Scientist: A phenylalanine on a loop of our target, serine acetyltransferase from Bacillota, sits among side chains from two helices of an 88-residue minibinder.

The target sequence is: MYINTPEIGPRLFIQHGFATNISALKIGSDCWINQQVTIGYTFDKKPPTIGNGVRISAGTKVIGNIKIEDNVIIAANAAVVKDIEENDIVGGVPAKKIGVNIEHKLYVNTKNKEEIL

The starting binder is: SNLNPAEEEAAAMMIVAIDFMMVALEAGKSPDAILRDFLNEMAERVERSPAMKAAVDEVYNRLSKAKTPEEFYQRMKELYEKFQDELN

Structure prediction before any mutation:
């Protein structure tokens, strides 16, 4: 697992951090990131910005100078290449809205049940 | 966007693939090896989707003609920007 992010909020939870690589400008508080996630920006001038309470499921790629707003949930194996609005649930390639996150609950470590980082 | 859903999927996958190619190039992998791995990674998707095949063919044809790593980089950047524009 590799993280190169100058600003990281509290309680970042990384579940099964196998093969996860993160190059963001900022990650907000209370985020959950699973395995095999890539956050990067090879040809763009600025890395992605990740808000608060964001959940990024396994195998997802977040690429470019884009903003992921607060309380977004990204389904597994998505390709996120555009901004995502607050409270959206997105999935697919390219990622598109499939719902709205109305619970806004914090993720916890599934190995030991609920745990806030 | 003037793309149908299959074309949108292909464009998004090419953006992701080109980003991975750039990481591999920075790590010292040769252009030939990068393209071989790209074709292997895309093989099943190409079989299932004509739009994917068209996009993969375009990327391969443009990149395989690069004569130097510097030209390979520039062609990757042009393709990346093209696919970004298609999705906007």
């Amino acid at each position: 697992m590799y993280i190169n992010t100058p600003e990281i909020g509290p309680r970042l939870f990384i579940q099964h951090g196998f093969a996860t690589n993160i190059s963001a400008l900022k990650i907000g508080s209370d985020c959950w990131i699973n395995q095999q996630v890539t956050i990067g920006y090879t040809f763009d001038k600025k890395p992605p910005t990740i808000g608060n309470g964001v959940r990024i499921s396994a195998g997802t790629k977040v690429i470019g100078n884009i903003k992921i707003e607060d309380n977004v949930i990204i389904a597994a194996n998505a390709a996120v290449v555009k901004d995502i609005e607050e409270n959206d649930i997105v999935g697919g390639v390219p990622a598109k809205k499939i719902g709205v996150n109305i619970e806004h609950k914090l993720y916890v470590n599934t190995k030991n049940k609920e745990e806030i980082l | 966007s003037n793309l149908n859903p299959a074309e949108e999927e292909a464009a998004a996958m090419m953006i992701v693939a080109i980003d991975f190619m750039m990481v591999a190039l920075e790590a010292g992998k040769s252009p030939d090896a990068i393209l071989r791995d790209f074709l292997n990674e895309m093989a099943e998707r190409v079989e299932r989707s004509p739009a994917m095949k068209a996009a993969v063919d375009e990327v391969y044809n443009r990149l395989s003609k690069a004569k130097t790593p510097e030209e390979f980089y520039q062609r990757m950047k042009e393709l990346y920007e093209k696919f970004q524009d298609e999705l906007n």

Colleague: The structures here are computer models, and every effect on binding is predicted from them rather than measured. Each mutant is built on and compared with the template, the best binder so far. Its replacements carry forward only if it becomes the new template.

Scientist: What do I18N, D19P and N88F do together?

Colleague: In binder helix 1, Ile18 touches target Phe43, while Asp19 hydrogen-bonds to target Thr42 and touches Ile63. The binder's terminal Asn88 grazes target Lys82. Predicted binding is about the same. Asn18 and Pro19 both meet target Thr42, and Phe88 rests on Lys82, but hydrogen bonds to target Asp44 disappear. Gains and losses may cancel.

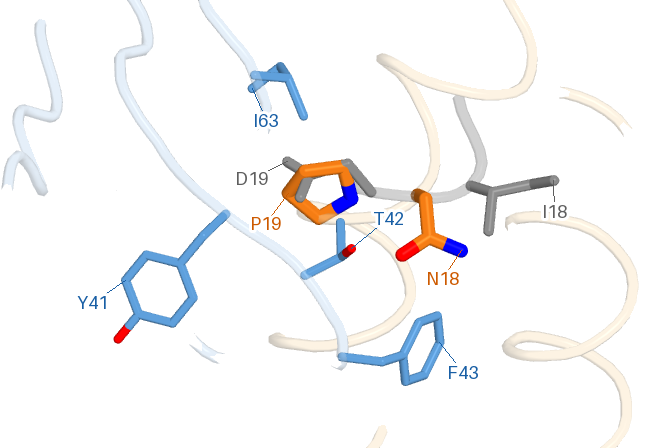
D19P and I18N beside target Thr42, Phe43 and Ile63, with old side chains gray, new ones orange and target residues blue. Only one of the repeated predictions is pictured each time, with dashes for its possible hydrogen bonds; the text follows the consensus of the predictions, so the two can differ.

Scientist: How about A12G and F20I?

Colleague: Both are in helix 1, where Ala12 lies against target Val93 and Pro94, and Phe20 against target Lys61. This is a far poorer predicted binder, with no reliable placement on the target. Glycine may loosen the helix, and isoleucine lacks the ring's broad surface, but their effects cannot be separated.

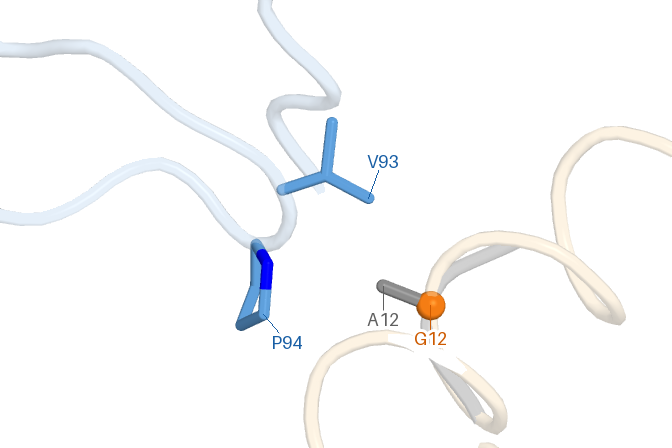
A12G overlaid on the template's pose, near target Val93 and Pro94.

Scientist: And E9Y, V16W and L87E?

Colleague: Glu9 touches target Val93, Val16 touches target Lys61, and Leu87 in helix 4 makes a backbone hydrogen bond to target Lys82. The modelled interaction gets much weaker, and the pose is too uncertain to interpret. Tryptophan may be too bulky for the space valine fills.

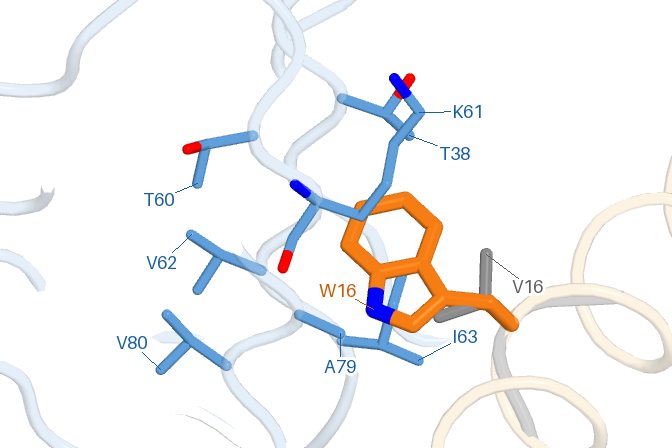
V16W overlaid on the template's pose, near target Thr38, Lys61, Ile63 and Ala79.

Scientist: What happens with D19Y, P50K and E86R?

Colleague: Asp19 contacts target Thr42 and Ile63, while Pro50 in helix 3 and Glu86 in helix 4 have no lasting target partner. The modelled interaction gets much stronger, and this mutant becomes the template. Tyr19 spreads across target Thr38, Gly40, Tyr41, Thr42 and Ile63, and binder Tyr80 switches its hydrogen bond from target Asp44 to Thr42. The other new residues stay off the interface, so the ring is the likeliest cause, though it is not tested alone. Target Gly40, lacking a side chain, plausibly leaves it room.

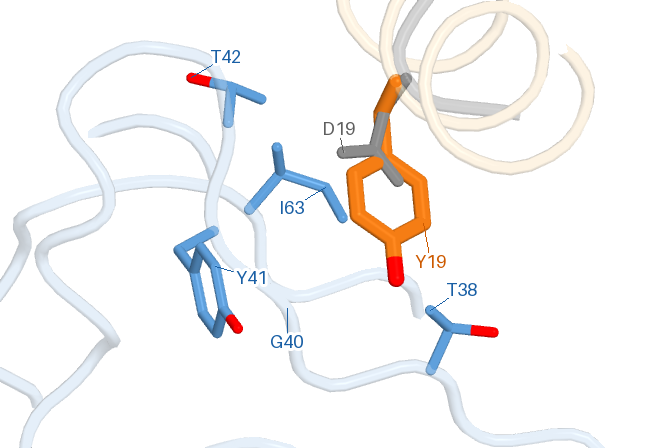
D19Y with target Thr38, Gly40, Tyr41, Thr42 and Ile63.

Scientist: What about E26N and L87N?

Colleague: In this template Glu26, in helix 1, forms a salt bridge with target Lys45, and Leu87 retains its backbone bond to target Lys82. The modelled interaction hardly changes. Asn26 loses the bridge, while Asn87 keeps the bond and also leans on Lys82. Hydrogen bonds to target Asp44 return, perhaps compensating.

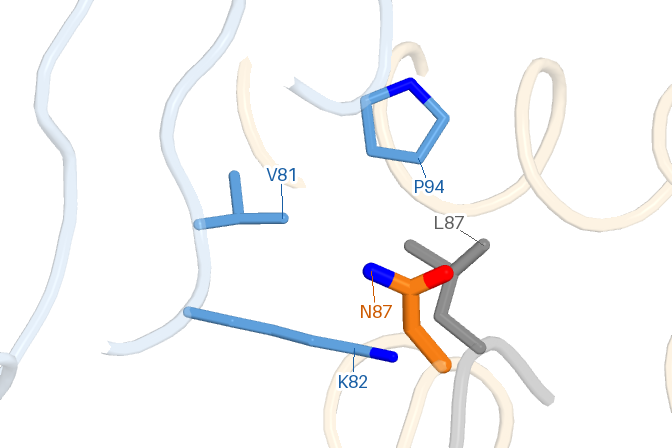
L87N with target Val81, Lys82 and Pro94.

Scientist: How do F20L and K77R fare?

Colleague: Phe20 covers target Thr38 and Lys61, and Lys77 in helix 4 lies along target Phe43. They make a poorer predicted binder. Leu20 has no consistent contact. Arg77 hydrogen-bonds to the Phe43 backbone but brings its positive charge near target Lys45. Lost packing or repulsion could be responsible.

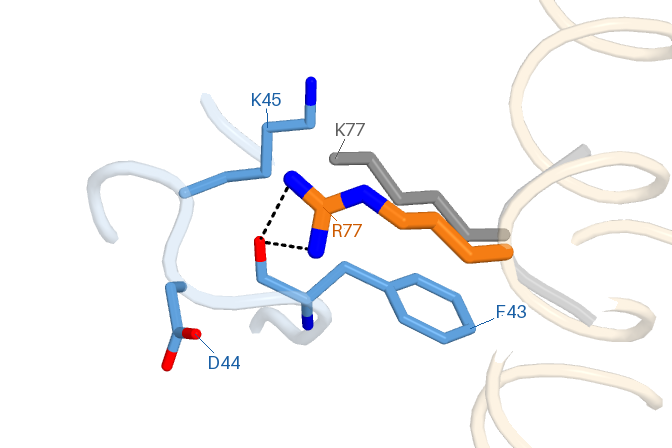
K77R with target Phe43, Asp44 and Lys45.

Scientist: And the mutant with E9Y, E26R and Y80F?

Colleague: Glu9 touches target Val93, and Glu26 pairs with target Lys45. Tyr80, in helix 4, hydrogen-bonds to target Thr42 and touches Phe43. Here the modelled interaction is far weaker. Tyr9 stays on Val93 and Arg26 reaches Phe43, but the salt bridge goes. Phe80, lacking a hydroxyl, loses the hydrogen bond, and it leaves Phe43, as do binder Ile18 and Met76. That loosening around the target loop may explain the drop.

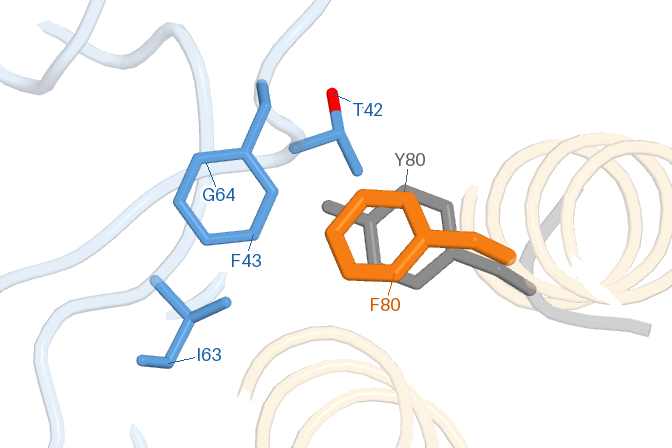
Y80F with target Thr42, Phe43, Ile63 and Gly64.

Scientist: What comes of Y19D, L87M and N88K?

Colleague: Tyr19 spans the target patch around Gly40, Leu87 bonds to target Lys82, and Asn88 brushes that lysine. The result is a much poorer predicted binder. Asp19 reaches only target Thr42 and Ile63, and Lys88 has no settled partner. Met87 adds packing against target Lys82 and Pro94, apparently too little to offset the missing ring.

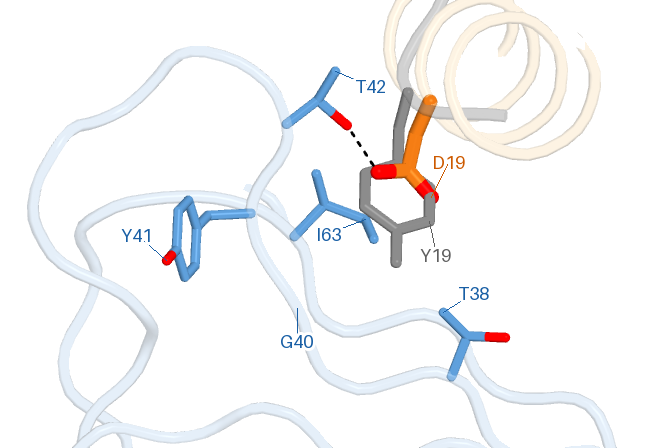
Y19D with target Thr38, Gly40, Tyr41, Thr42 and Ile63.

Scientist: What about K77I with Y80I?

Colleague: Lys77 and Tyr80 both flank target Phe43, with the tyrosine also bonding to target Thr42. The modelled interaction weakens sharply. Ile77 shifts to target Asp44, Ile80 merely touches Thr42, and binder Ile18 and Met22 also lose Phe43. Shorter, branched side chains may be unable to enclose that ring.

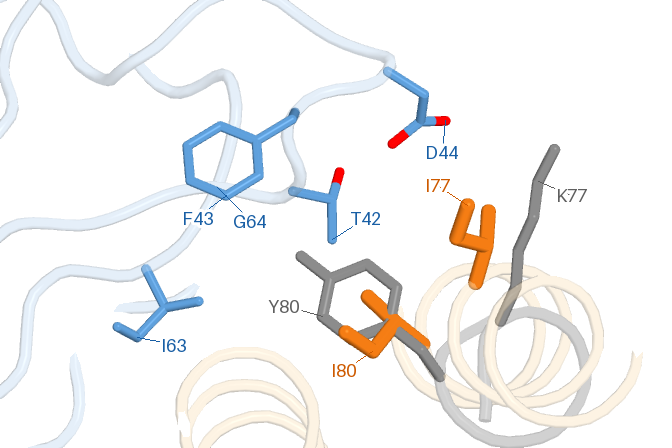
Y80I and K77I with target Thr42, Phe43, Asp44 and Ile63.

Scientist: And Q74E, R75I and M76L?

Colleague: Of these helix 4 residues, only Met76 consistently meets the target, at Phe43. The mutant is roughly level with the template as a predicted binder. Leu76 keeps that contact and the other two remain uninvolved, suggesting that leucine is an adequate hydrophobic substitute.

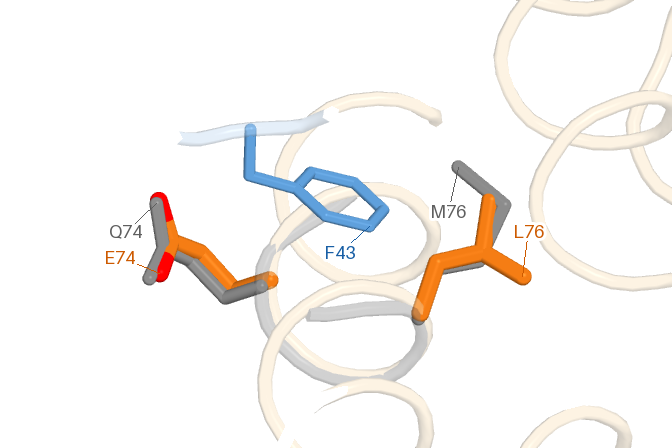
M76L and Q74E with target Phe43.

Scientist: How does the prediction respond to M22R, M76V and K77L?

Colleague: All three original residues touch target Phe43, and Met22, in helix 1, also touches target Thr42. The modelled interaction gets far weaker. Yet all three keep Phe43, and Arg22 adds a hydrogen bond to the backbone of target Tyr41. Binder Ile18 loses Phe43, but that also occurs without a penalty, so the contacts do not explain this result.

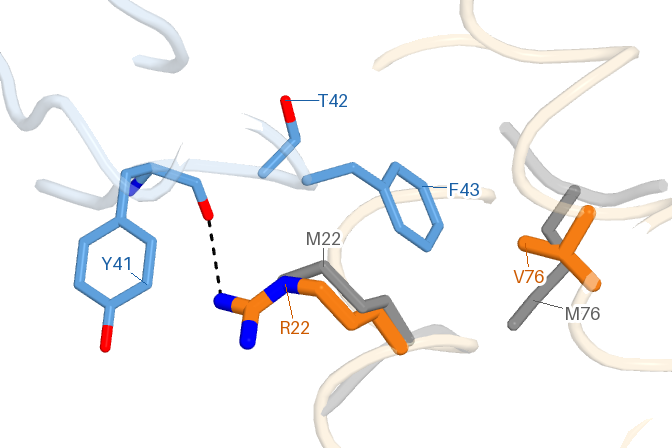
M22R and M76V with target Tyr41, Thr42 and Phe43.

Scientist: What do I15V, Y19F and Y80A give?

Colleague: Ile15 in helix 1 touches target Val81, Tyr19 covers the target's Gly40 patch, and Tyr80 engages target Thr42 and Phe43. They give a far poorer predicted binder. Val15 and Phe19 keep the same partners, whereas Ala80 retains only Phe43. That points toward position 80, although the missing hydroxyl at 19 could matter too.

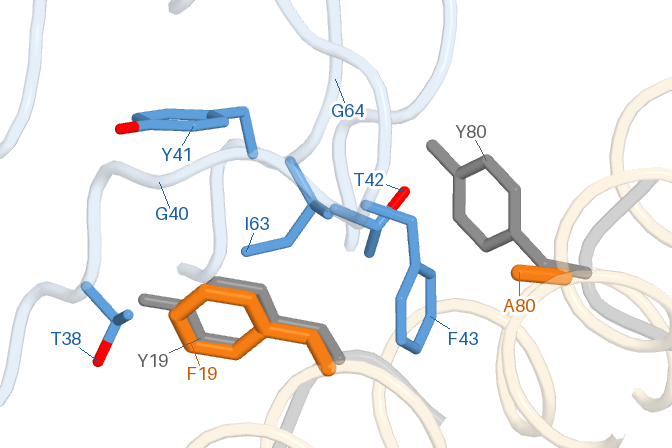
Y19F and Y80A with target Gly40, Thr42, Phe43 and Ile63.

Scientist: And A12V, Y19D and M22E?

Colleague: Ala12 sits against target Val93 and Pro94, Tyr19 across the Gly40 patch, and Met22 on target Thr42 and Phe43. A much weaker modelled interaction follows. Val12 adds target Val81, but Asp19 keeps only target Ile63, and Glu22 only Phe43. Two carboxylates, which are costly to remove from water, probably suit this uncharged surface badly.

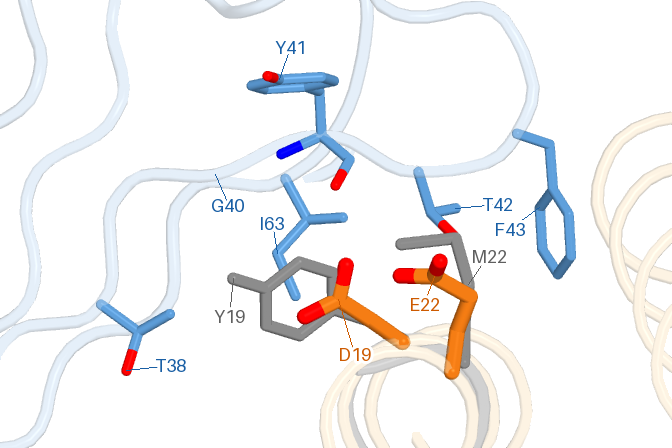
Y19D and M22E with target Gly40, Thr42, Phe43 and Ile63.

Scientist: What about M22Q and A33S?

Colleague: Met22 rests on target Thr42 and Phe43, while Ala33 in helix 2 is off the interface. This is a better predicted binder and becomes the template. Gln22 keeps both partners, and Ser33 gains none. Binder Ile18 leaves Phe43, while binder Tyr80 moves its hydrogen bond to target Asp44 and gains packing there and on target Ile63. Glutamine, similar to methionine in length but polar, may suit the loop's edge, though neither replacement is isolated.

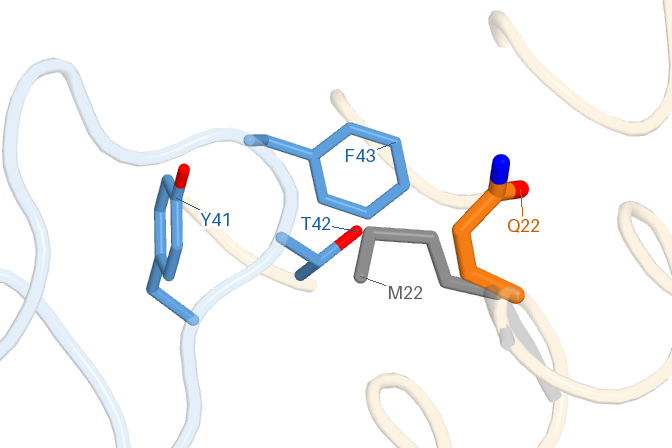
M22Q with target Tyr41, Thr42 and Phe43.

Scientist: How do Y19A and Y73V compare?

Colleague: Tyr19 covers the target's Gly40 patch, and Tyr73 in helix 4 touches target Phe43. The modelled interaction weakens greatly. Ala19 reaches only target Ile63. Val73 still meets Phe43, but binder Gln22 no longer does. Uncovering the patch again seems the likeliest cost.

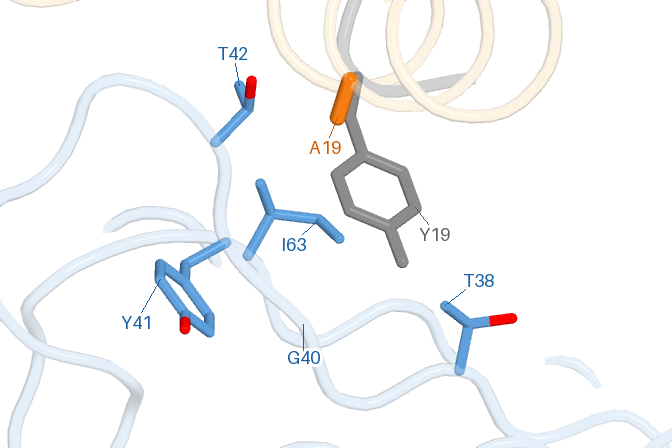
Y19A with target Thr38, Gly40, Tyr41, Thr42 and Ile63.

Scientist: What happens with E8Q, I15L and L87Y?

Colleague: Glu8 in helix 1 touches target Pro94 and forms a salt bridge with Lys96. Ile15 touches target Val81, and Leu87 bonds to target Lys82. The mutant is a much poorer predicted binder. Gln8 makes a neutral hydrogen bond to Lys96, Leu15 keeps Val81, and Tyr87 trades its backbone bond for packing against target Val81, Lys82 and Pro94. Binder Tyr80 also loses its bond to target Asp44. The extra packing may not repay the lost polar links.

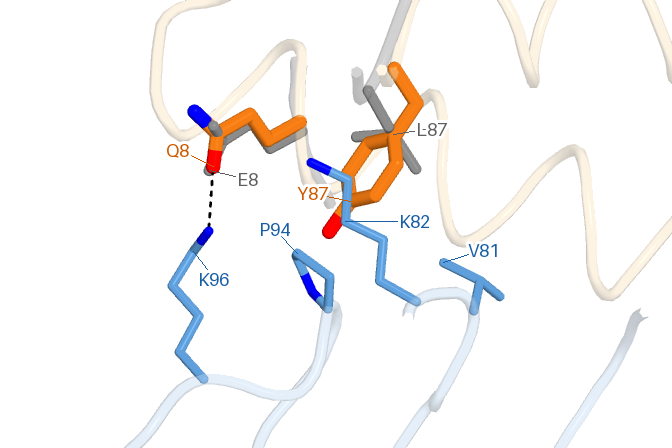
L87Y and E8Q with target Val81, Lys82, Pro94 and Lys96.

Scientist: And Q22M, E58F and M76L?

Colleague: Gln22 touches target Thr42 and Phe43, Met76 touches Phe43, and Glu58 in helix 3 has no regular target partner. The modelled interaction gets weaker. Contacts at those positions are unchanged, but binder Tyr80 leaves target Asp44 and Ile63 and bonds to Thr42 again. That shift may contribute, as might the phenylalanine outside the interface.

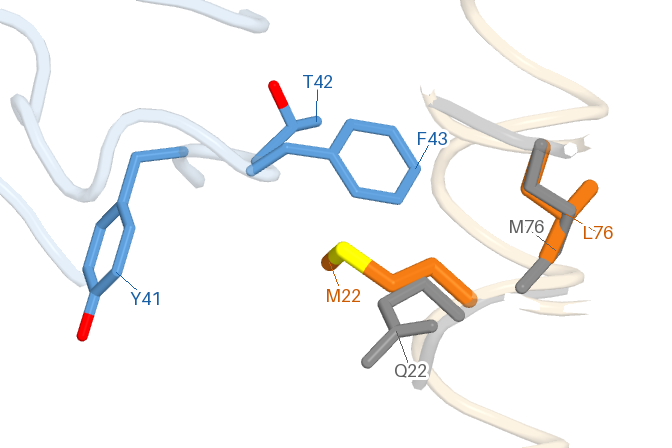
Q22M and M76L with target Tyr41, Thr42 and Phe43.

Scientist: What if Q22M comes with S49D and Q84M?

Colleague: Gln22 has the same partners, Ser49 lies in a binder loop off the interface, and Gln84 in helix 4 hydrogen-bonds to target Asp44. Predicted binding holds about steady. Met22 keeps target Thr42 and Phe43, and Met84 only skims target Val81. The bonds to Asp44 go, while binder Glu26 pairs with target Lys45, possibly compensating. Any advantage of glutamine at 22 therefore seems to depend on context.

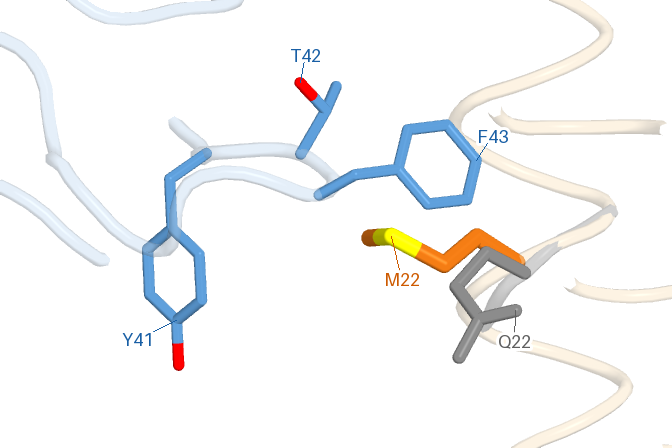
Q22M with target Tyr41, Thr42 and Phe43.

Scientist: How about M13Q, Y19R and M76W?

Colleague: Met13 in helix 1 touches target Val93, Tyr19 covers the target's Gly40 patch, and Met76 meets target Phe43. The modelled interaction is far weaker, and no dependable pose emerges. A charge at 19 or crowding at 76 could be to blame, but there are no trustworthy contacts to check.

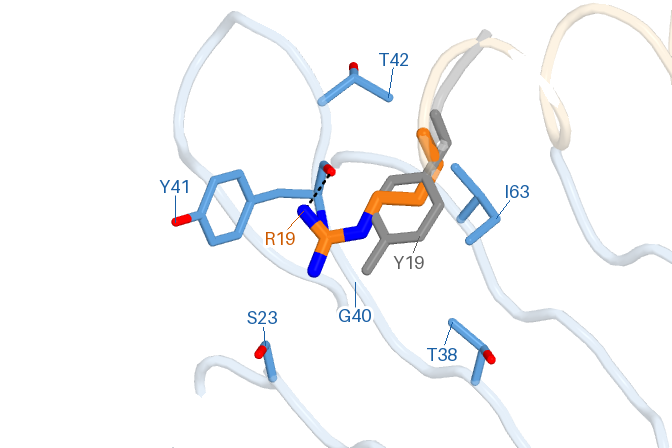
Y19R overlaid on the template's pose, near target Thr38, Gly40, Tyr41, Thr42 and Ile63.

Scientist: Which design comes out best overall?

Colleague: The template carrying D19Y, M22Q, A33S, P50K and E86R, a far better predicted binder than the start, with a confidently modelled interface.

Its sequence is: SNLNPAEEEAAAMMIVAIYFMQVALEAGKSPDSILRDFLNEMAERVERSKAMKAAVDEVYNRLSKAKTPEEFYQRMKELYEKFQDRLN

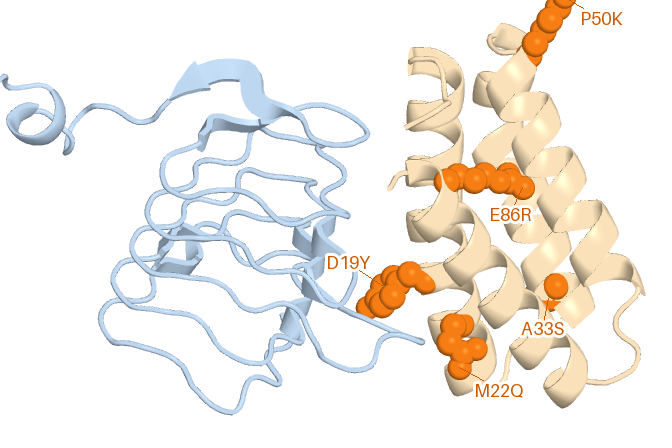
The whole final complex, with the target pale blue, the binder pale orange and side chains that differ from the start as orange spheres.

Scientist: So what does this target want from a binder?

Colleague: The predictions favor tyrosine at binder position 19, lying across target Thr38, Gly40, Tyr41, Thr42 and Ile63. They also favor enclosing target Phe43 with binder Tyr73, Lys77 and Tyr80, methionine or leucine at 76, and an uncharged glutamine or methionine at 22. Tyr80 offers a hydrogen bond as well, to target Asp44 or Thr42.

Around that core, the favored binder has small Ala12 against target Val93 and Pro94, Ile15 against target Val81, and Val16 and Phe20 against target Lys61. At the edges, binder Glu8 pairs with target Lys96, and Leu87 makes a backbone bond to target Lys82.

Because the replacements come in groups, individual blame is uncertain. Still, the predictions favor avoiding small or charged residues at binder position 19, charge at 22, loss of the ring at 20 or the tyrosine at 80, and probably glycine at 12 or tryptophan at 16 or 76.